A lysine on one helix of the sigma-G-dependent sporulation-specific SASP protein of Bacillus subtilis meets two loops of the starting nanobody (VHH) at once, pairing with an acid in CDR1 while CDR3 folds against it.

Target sequence: MDVTLGYLRESLSNHLENEVCQRICKKMLAKRYANEEEFVKDLDDNEMSFLNHVLEKEIKYAQNEQDQKRAKELNEVYELLL

Starting nanobody: EVQLVESGGGLVKPGGSLRLSCAASGFTFSEEAMFWFRQAPGKEREFVSAIWTDGGTNYADSVKGRFTISRDNAKNSLYLQMNSLRAEDTAVYYCVTLLDINNRITAYWGQGTLVTVSS

Predicted starting complex, target first:
Amino acid sequence: MDVTLGYLRESLSNHLENEVCQRICKKMLAKRYANEEEFVKDLDDNEMSFLNHVLEKEIKYAQNEQDQKRAKELNEVYELLL
Amino acid sequence: EVQLVESGGGLVKPGGSLRLSCAASGFTFSEEAMFWFRQAPGKEREFVSAIWTDGGTNYADSVKGRFTISRDNAKNSLYLQMNSLRAEDTAVYYCVTLLDINNRITAYWGQGTLVTVSS
């Protein structure tokens, strides 16, 4: 499993009550993605906007916990959404 | 018909252990991620743990190191082993999955099983 997608999957789990998050998680399960670039290409504008918002929160949390690896991996996805 | 039936809840003293089970039917269990959520009195539902189809797992920070999620695809069953229980773990625990039916993704929730951690 791609390391970056593993961290993304963990971050999405924290927001699973949200219907948009549920759709994003289901897309991740629907097929095998080689990397985060391929995955992001399958997201629509609403899903990308939601994911952008979640990543801002999750990156801040990871930085506050001094979890540099998680922060770095999540930021790689965040940069694709800009 | 999709069904998720939790069991194993009960009253336990702080520091104790419980094992929750969820029996699943009406969908292909092995092809779906499974989740545990909980809801304490007067609070919103809160994520507890996930197990994905590749066997990967995730945990809320409040339960890491104490709770272990697992699944048995042959028995269509999901489990949550809860150790070192604390008063703040008191909640109704729900088994959850996400299904795509008619191009609509819906979260399906079991009825819940009550866990009470009290002296």
């Amino acid at each position: 499993m791609d390391v970056t997608l593993g961290y993304l999957r963990e971050s999405l789990s924290n927001h699973l009550e949200n219907e948009v998050c549920q759709r994003i998680c289901k897309k991740m399960l629907a097929k095998r993605y080689a990397n985060e670039e391929e995955f992001v290409k399958d997201l629509d504008d609403n899903e990308m906007s939601f994911l952008n918002h979640v990543l801002e929160k999750e990156i801040k949390y990871a930085q506050n916990e001094q979890d540099q690896k998680r922060a770095k991996e999540l930021n790689e996805v965040y940069e694709l959404l800009l | 018909e999709v069904q998720l039936v939790e069991s194993g809840g009960g009253l336990v003293k702080p520091g104790g252990s419980l094992r929750l089970s969820c029996a699943a039917s009406g969908f292909t269990f092995s092809e779906e991620a499974m989740f545990w959520f909980r809801q304490a009195p007067g609070k919103e539902r809160e994520f507890v743990s996930a197990i994905w189809t590749d066997g990967g797992t995730n945990y809320a920070d409040s339960v890491k190191g104490r709770f272990t999620i697992s699944r048995d695809n042959a028995k269509n069953s999901l489990y949550l082993q809860m150790n070192s229980l604390r008063a703040e773990d008191t909640a109704v625990y729900y088994c959850v999955t996400l299904l795509d039916i008619n191009n609509r993704i819906t979260a399906y929730w079991g009825q819940g099983t009550l866990v009470t951690v009290s002296s």

Every structure here is computed, and every outcome reflects a model's assessment of the interface rather than a measurement. Numbering runs sequentially along each chain, with no antibody scheme, and the lysine is target K26. Mutations are always in the binder, and each mutant is compared with the baseline, the best design so far.

The first mutant is N58→R + L99→D. In CDR2, N58 rests against target E10, while L99 in CDR3 grazes target K26. The thing to know about this pair is that it greatly weakens the predicted interaction. No reliable pose emerges, although both new charges look complementary to their target neighbours. Opposite charges help only when geometry lets them meet.

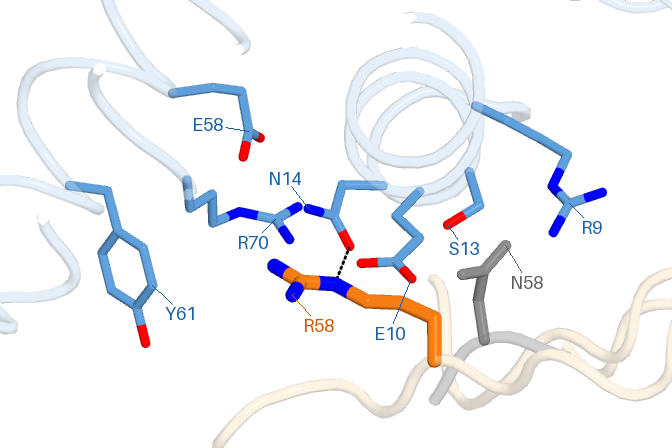
N58→R, with the old side chain in gray, the new one in orange and target residues, including R9, E10, S13 and N14, in blue. Dashes in these pictures mark polar contacts in a single prediction; only those that persist from model to model count as bonds in the text.

F35→T + L99→W changes a CDR1 ring lying on target L16, along with the leucine at the edge of target K26. What it produces is weaker predicted binding. The binder's placement becomes uncertain. Threonine may be too small and polar to cover L16, though the added tryptophan could also be responsible.

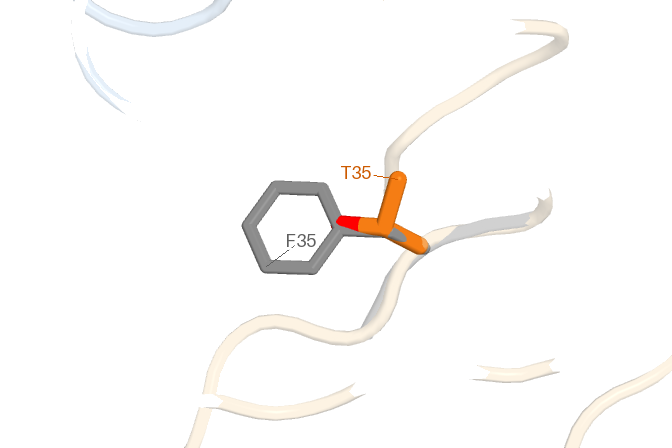
F35→T, with no target residue near enough to draw.

N58→Y + L98→K alters the contact with target E10 and a CDR3 leucine that touches target L16, Q22 and K26, its backbone hydrogen-bonding to that lysine. As for binding, this mutant is predicted to hold about as well as the baseline. It docks differently, however: Y58 meets target Q63, K72 and N75, while K98 hydrogen-bonds to target N52 and the backbone of Y78 and L81. The tie says little about the original site, and neither mutation is kept.

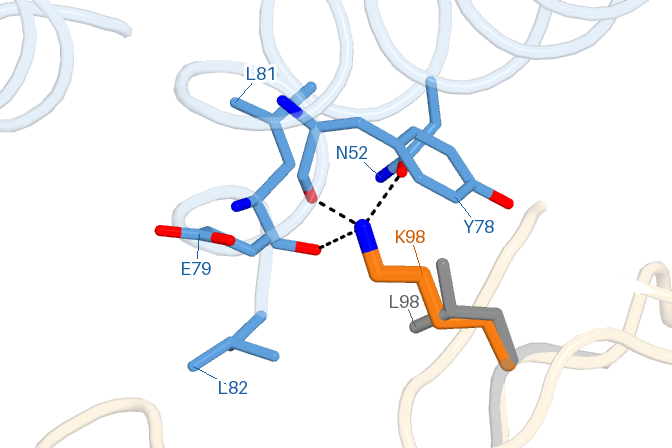
L98→K near target N52, Y78 and L81, with the old binder overlaid on the new pose.

In W52→D + R104→K, the CDR2 tryptophan lies against target R9 and L29, whereas the CDR3 arginine has no lasting contact. Predicted binding with this pair worsens sharply. The model settles on no convincing arrangement. Losing the ring is the likelier cause, since aspartate could match an arginine's charge but offers a leucine little nonpolar surface.

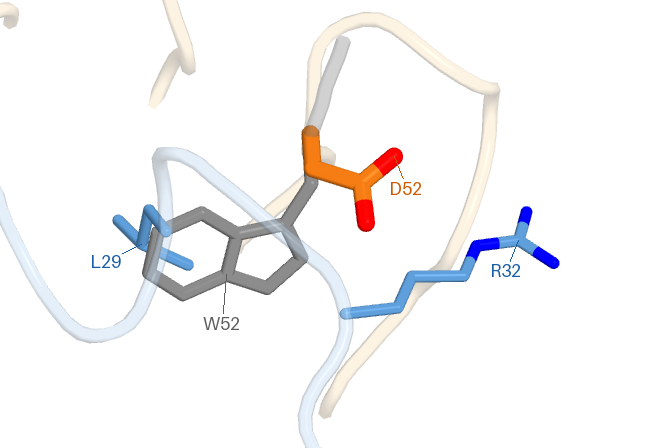
W52→D with target L29 and R32.

I105→L + A107→K lies within CDR3, where I105 nestles against target Q22, R23 and K26, and A107 just brushes Q22. The pair likely makes the nanobody a far looser binder than the baseline, according to the model. There is no dependable pose to inspect, so the altered branching at 105 and the long, charged side chain at 107 both remain suspects.

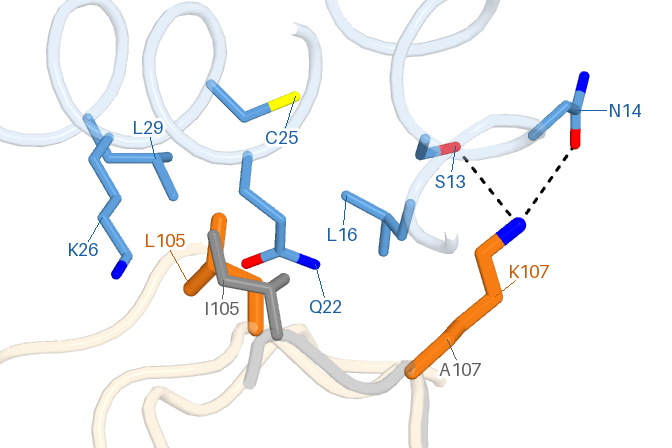
I105→L + A107→K with target residues including L16, Q22 and K26.

W52→S, on its own, removes the ring that spans target R9 and L29. The thing to know here is that the modelled interaction becomes much weaker. The binder has no well-defined position. Because nothing else changes, this suggests that position 52 needs a broad surface to lay against the arginine and leucine.

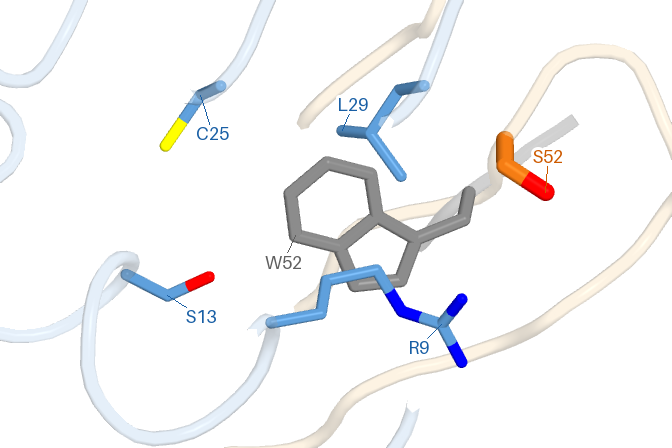
W52→S among target R9, S13, C25 and L29.

E31→T + A33→I changes two CDR1 residues: E31 has no consistent partner, and A33 touches target L29. What it produces is probably weaker binding in the prediction. I33 reaches target C25 as well as L29, but the pose shifts. Binder F35 gains target Q22 and binder F47 trades S13 for L16 and E17, while binder F37 and N58 lose L16 and E10, respectively. The bulkier isoleucine may nudge the nanobody out of its seat.

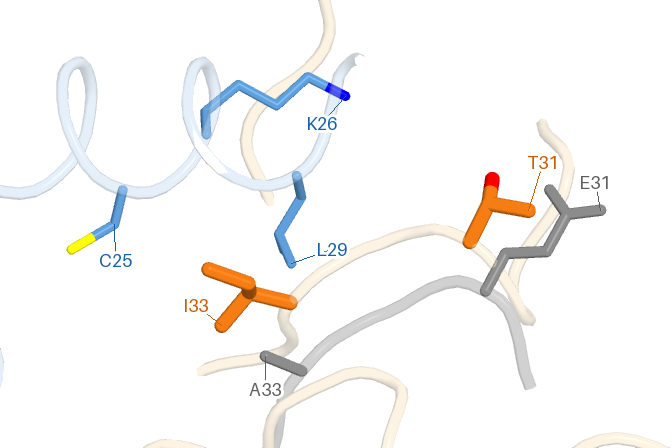
E31→T + A33→I with target C25, K26 and L29.

D54→L + G56→D moves an acid along CDR2, from a salt bridge with target R9 to a position that only skims that arginine. As for this mutant, it is expected to bind more loosely. No trustworthy pose results. An aspartate two positions away apparently cannot stand in for D54, although losing glycine's flexibility may also matter.

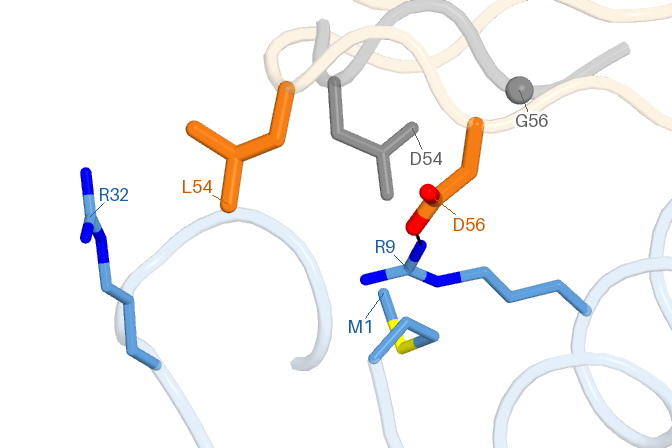
D54→L + G56→D with target M1, R9 and R32.

N58→Q lengthens the side chain beside target E10 by one methylene and keeps its amide. Computed binding with this mutation worsens greatly. The model cannot place the binder with confidence. Since the chemistry is nearly unchanged, reach seems to be the constraint here.

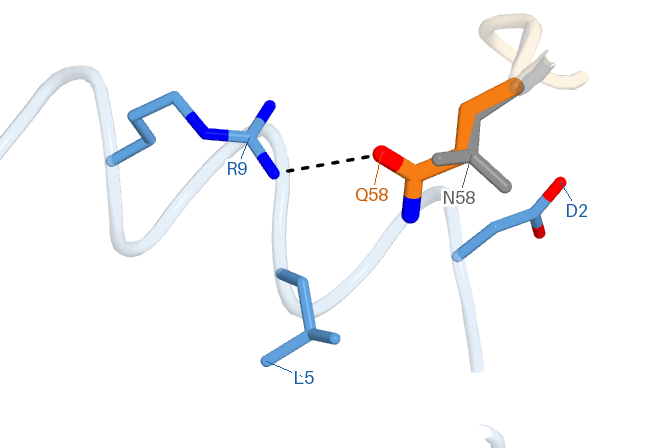
N58→Q with target D2, L5 and R9, the old binder overlaid on the new pose.

A107→N puts a polar amide where a methyl group lightly meets target Q22. By prediction, it likely makes the nanobody a much looser binder. With the pose unresolved, contacts offer no explanation, but asparagine may have to shed water here without finding a hydrogen-bond partner.

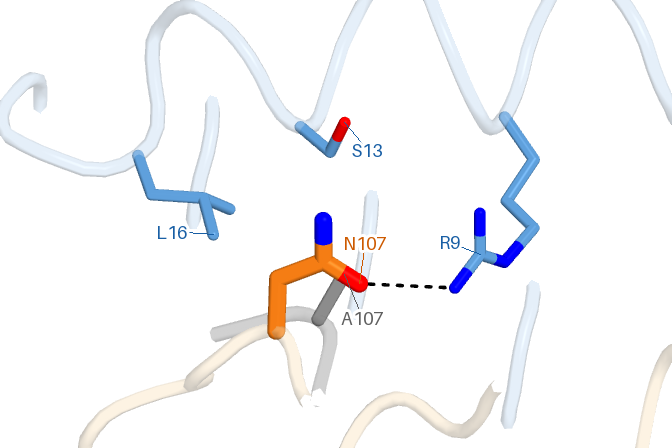
A107→N with target R9, S13 and L16.

E32→W + I105→H replaces the CDR1 acid that forms a salt bridge with target K26 and the isoleucine lying along target Q22, R23 and K26. The thing to know about the combination is that it severely weakens the predicted interaction. No clear docking arrangement survives. Two of the lysine's partners change together, so either could account for the loss.

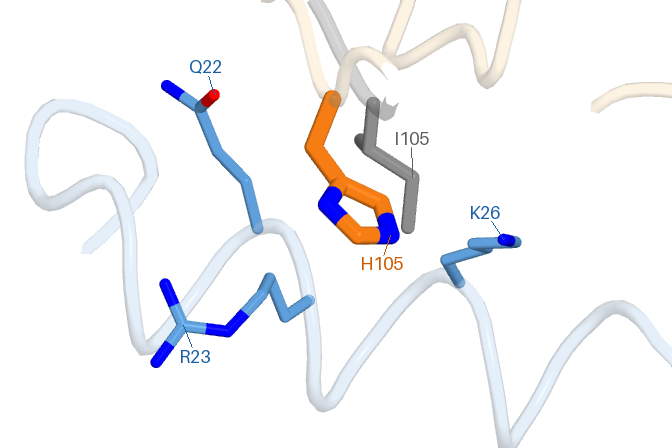
I105→H beside target Q22, R23 and K26.

G56→V + I105→A adds bulk at the fringe of target R9 and trims the side chain against target Q22, R23 and K26. What it produces is essentially unaltered predicted binding. V56 leans on target M1 and R9, A105 keeps the isoleucine's partners, and the backbone of binder A107 gains a hydrogen bond to Q22. Position 105 seems to tolerate a small side chain, unless a gain at 56 hides a loss. The starting design remains the baseline.

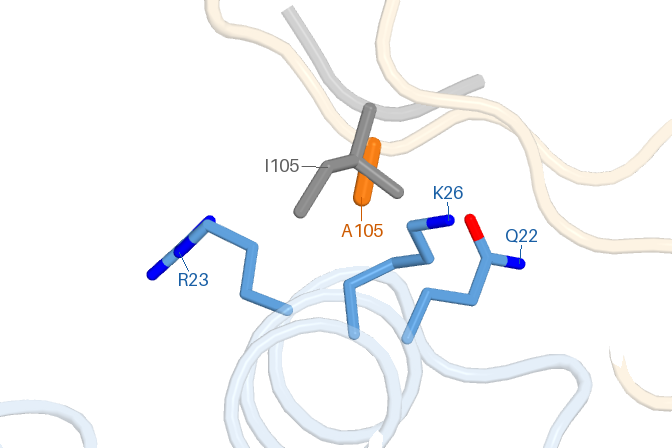
I105→A beside target Q22, R23 and K26.

A107→L enlarges the alanine that scarcely reaches target Q22. As for binding, this mutant is predicted to grip the target far more tightly. L107 now sits against target L16 and E17, plausibly covering nonpolar surface that alanine cannot reach. Asparagine is similar in size yet has the opposite effect, which points to hydrophobic character as the useful property. The mutation enters the baseline.

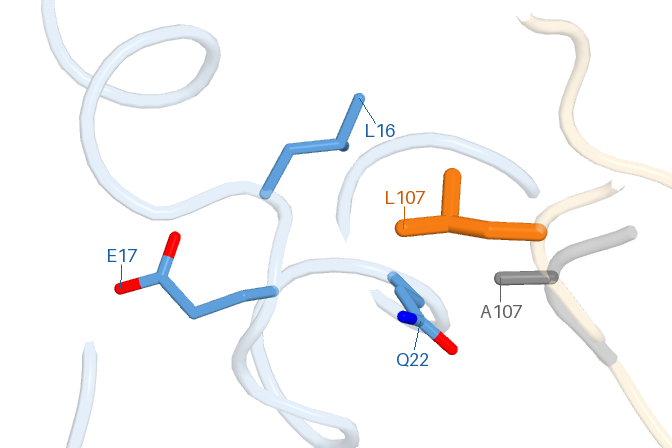
A107→L with target L16, E17 and Q22.

W52→F + N58→T changes two CDR2 residues. In this baseline, W52 contacts target R9 and L29, and N58 contacts target R9 and E10. Predicted binding with the pair improves. F52 keeps the tryptophan's partners and T58 hydrogen-bonds to E10. Framework F37 and R45 pick up target E17, binder D61 no longer sits near the like charge of E10, and binder A33 loses L29. A smaller ring appears sufficient at 52, though the credit cannot be divided. Both mutations are carried forward.

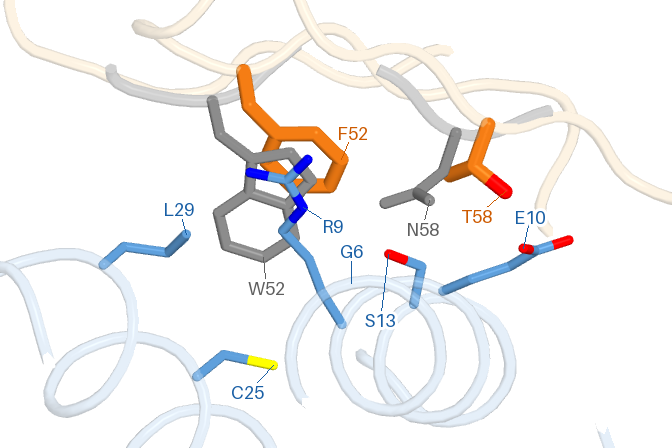
W52→F + N58→T with target residues including R9, E10, S13 and L29.

F52→W + T106→S restores the larger ring against target R9 and L29 and trims a CDR3 residue in marginal contact with target Q22. In the model, this likely makes the nanobody a looser binder than the baseline. W52 adds target C25 and binder A33 regains L29, but T58 switches its hydrogen bond from target E10 to S13, and binder R45 and L107 lose their packing against E17 and Q22, respectively. The larger ring may disturb the fit elsewhere, though serine could contribute. Neither mutation is kept.

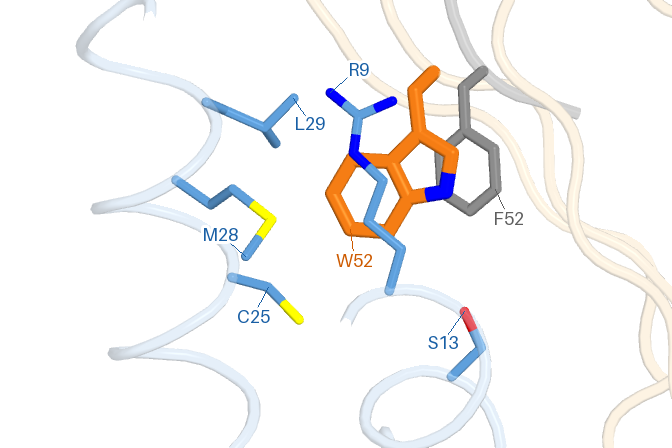
F52→W among target R9, S13, C25, M28 and L29.

T58→N + I105→V replaces the threonine hydrogen-bonded to target E10 and shortens the isoleucine along target Q22, R23 and K26. The thing to know about this pair is that it strengthens the predicted interaction. N58 hydrogen-bonds to the backbone of target E10 and to S13 and N14, while V105 retains the isoleucine's contacts. Framework R45 and K64 give up salt bridges to target E17 and E10. Asparagine lacks this network in the starting design, so valine may let the binder settle differently, but neither mutation is tested alone. Both join the baseline.

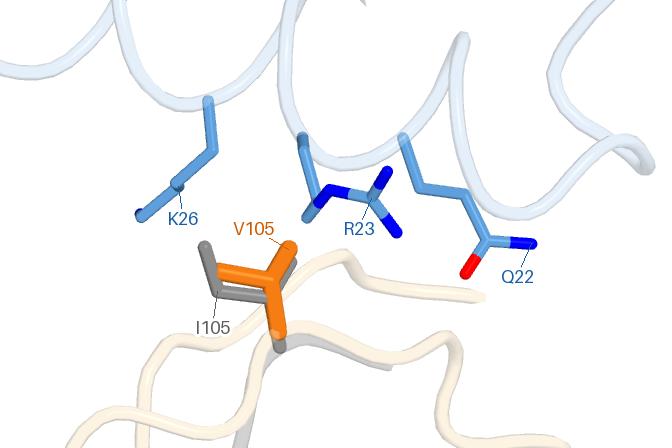
I105→V beside target Q22, R23 and K26.

E32→N exchanges the acid paired with target K26 for a shorter, neutral amide. What it produces is much weaker computed binding. No credible pose is found, which suggests that the salt bridge, requiring both charge and reach, helps anchor the binder. E32 stays.

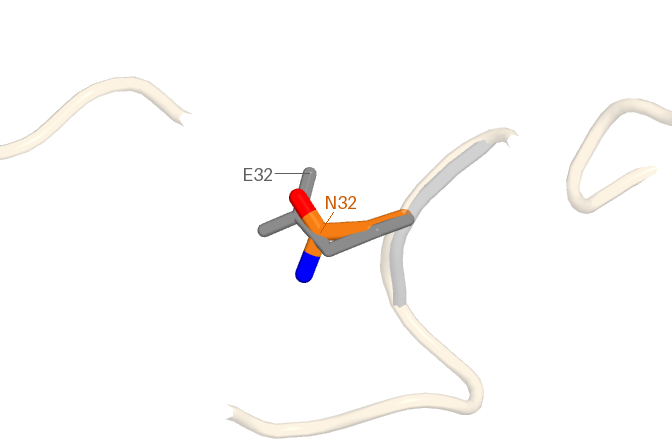
E32→N, with no target residue near enough to draw.

The best design overall carries W52→F + I105→V + A107→L, with position 58 back at its original asparagine. It is predicted to bind far better than the start, and its interface is modelled with confidence.

Final nanobody: EVQLVESGGGLVKPGGSLRLSCAASGFTFSEEAMFWFRQAPGKEREFVSAIFTDGGTNYADSVKGRFTISRDNAKNSLYLQMNSLRAEDTAVYYCVTLLDINNRVTLYWGQGTLVTVSS

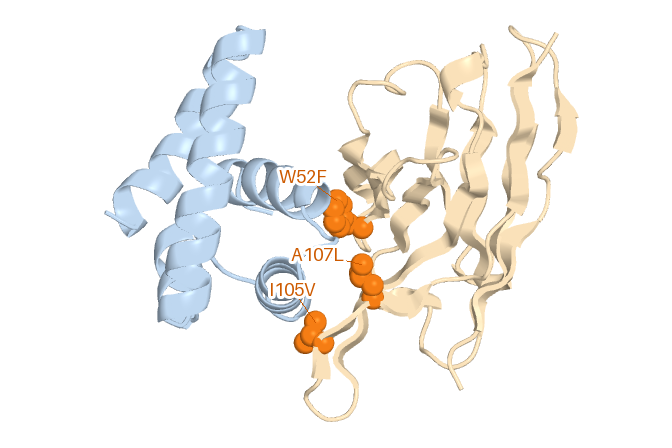
The whole final complex, with the target in pale blue, the binder in pale orange and the side chains that differ from the start as orange spheres.

The predictions favor a binder that surrounds target K26, with glutamate at 32 for the salt bridge, L98 for packing and a backbone hydrogen bond, D100 alongside, and a compact aliphatic residue such as valine at 105. They also favor hydrophobic cover for target L16 from binder F35, F37 and L107, with leucine at 107 the clearest single gain. Target R9 and L29 suit an aromatic ring at 52, phenylalanine in the best combinations, with binder D54 pairing with the arginine. Target E10, S13 and N14 suit a short hydrogen-bonding side chain at 58.

The clearest things to avoid, by these predictions, are a small polar residue at 52, a longer amide at 58, a polar amide at 107 and loss of the acid at 32. Paired mutations add more tentative warnings against extra bulk at 33 and against giving up the binder's F35 or D54.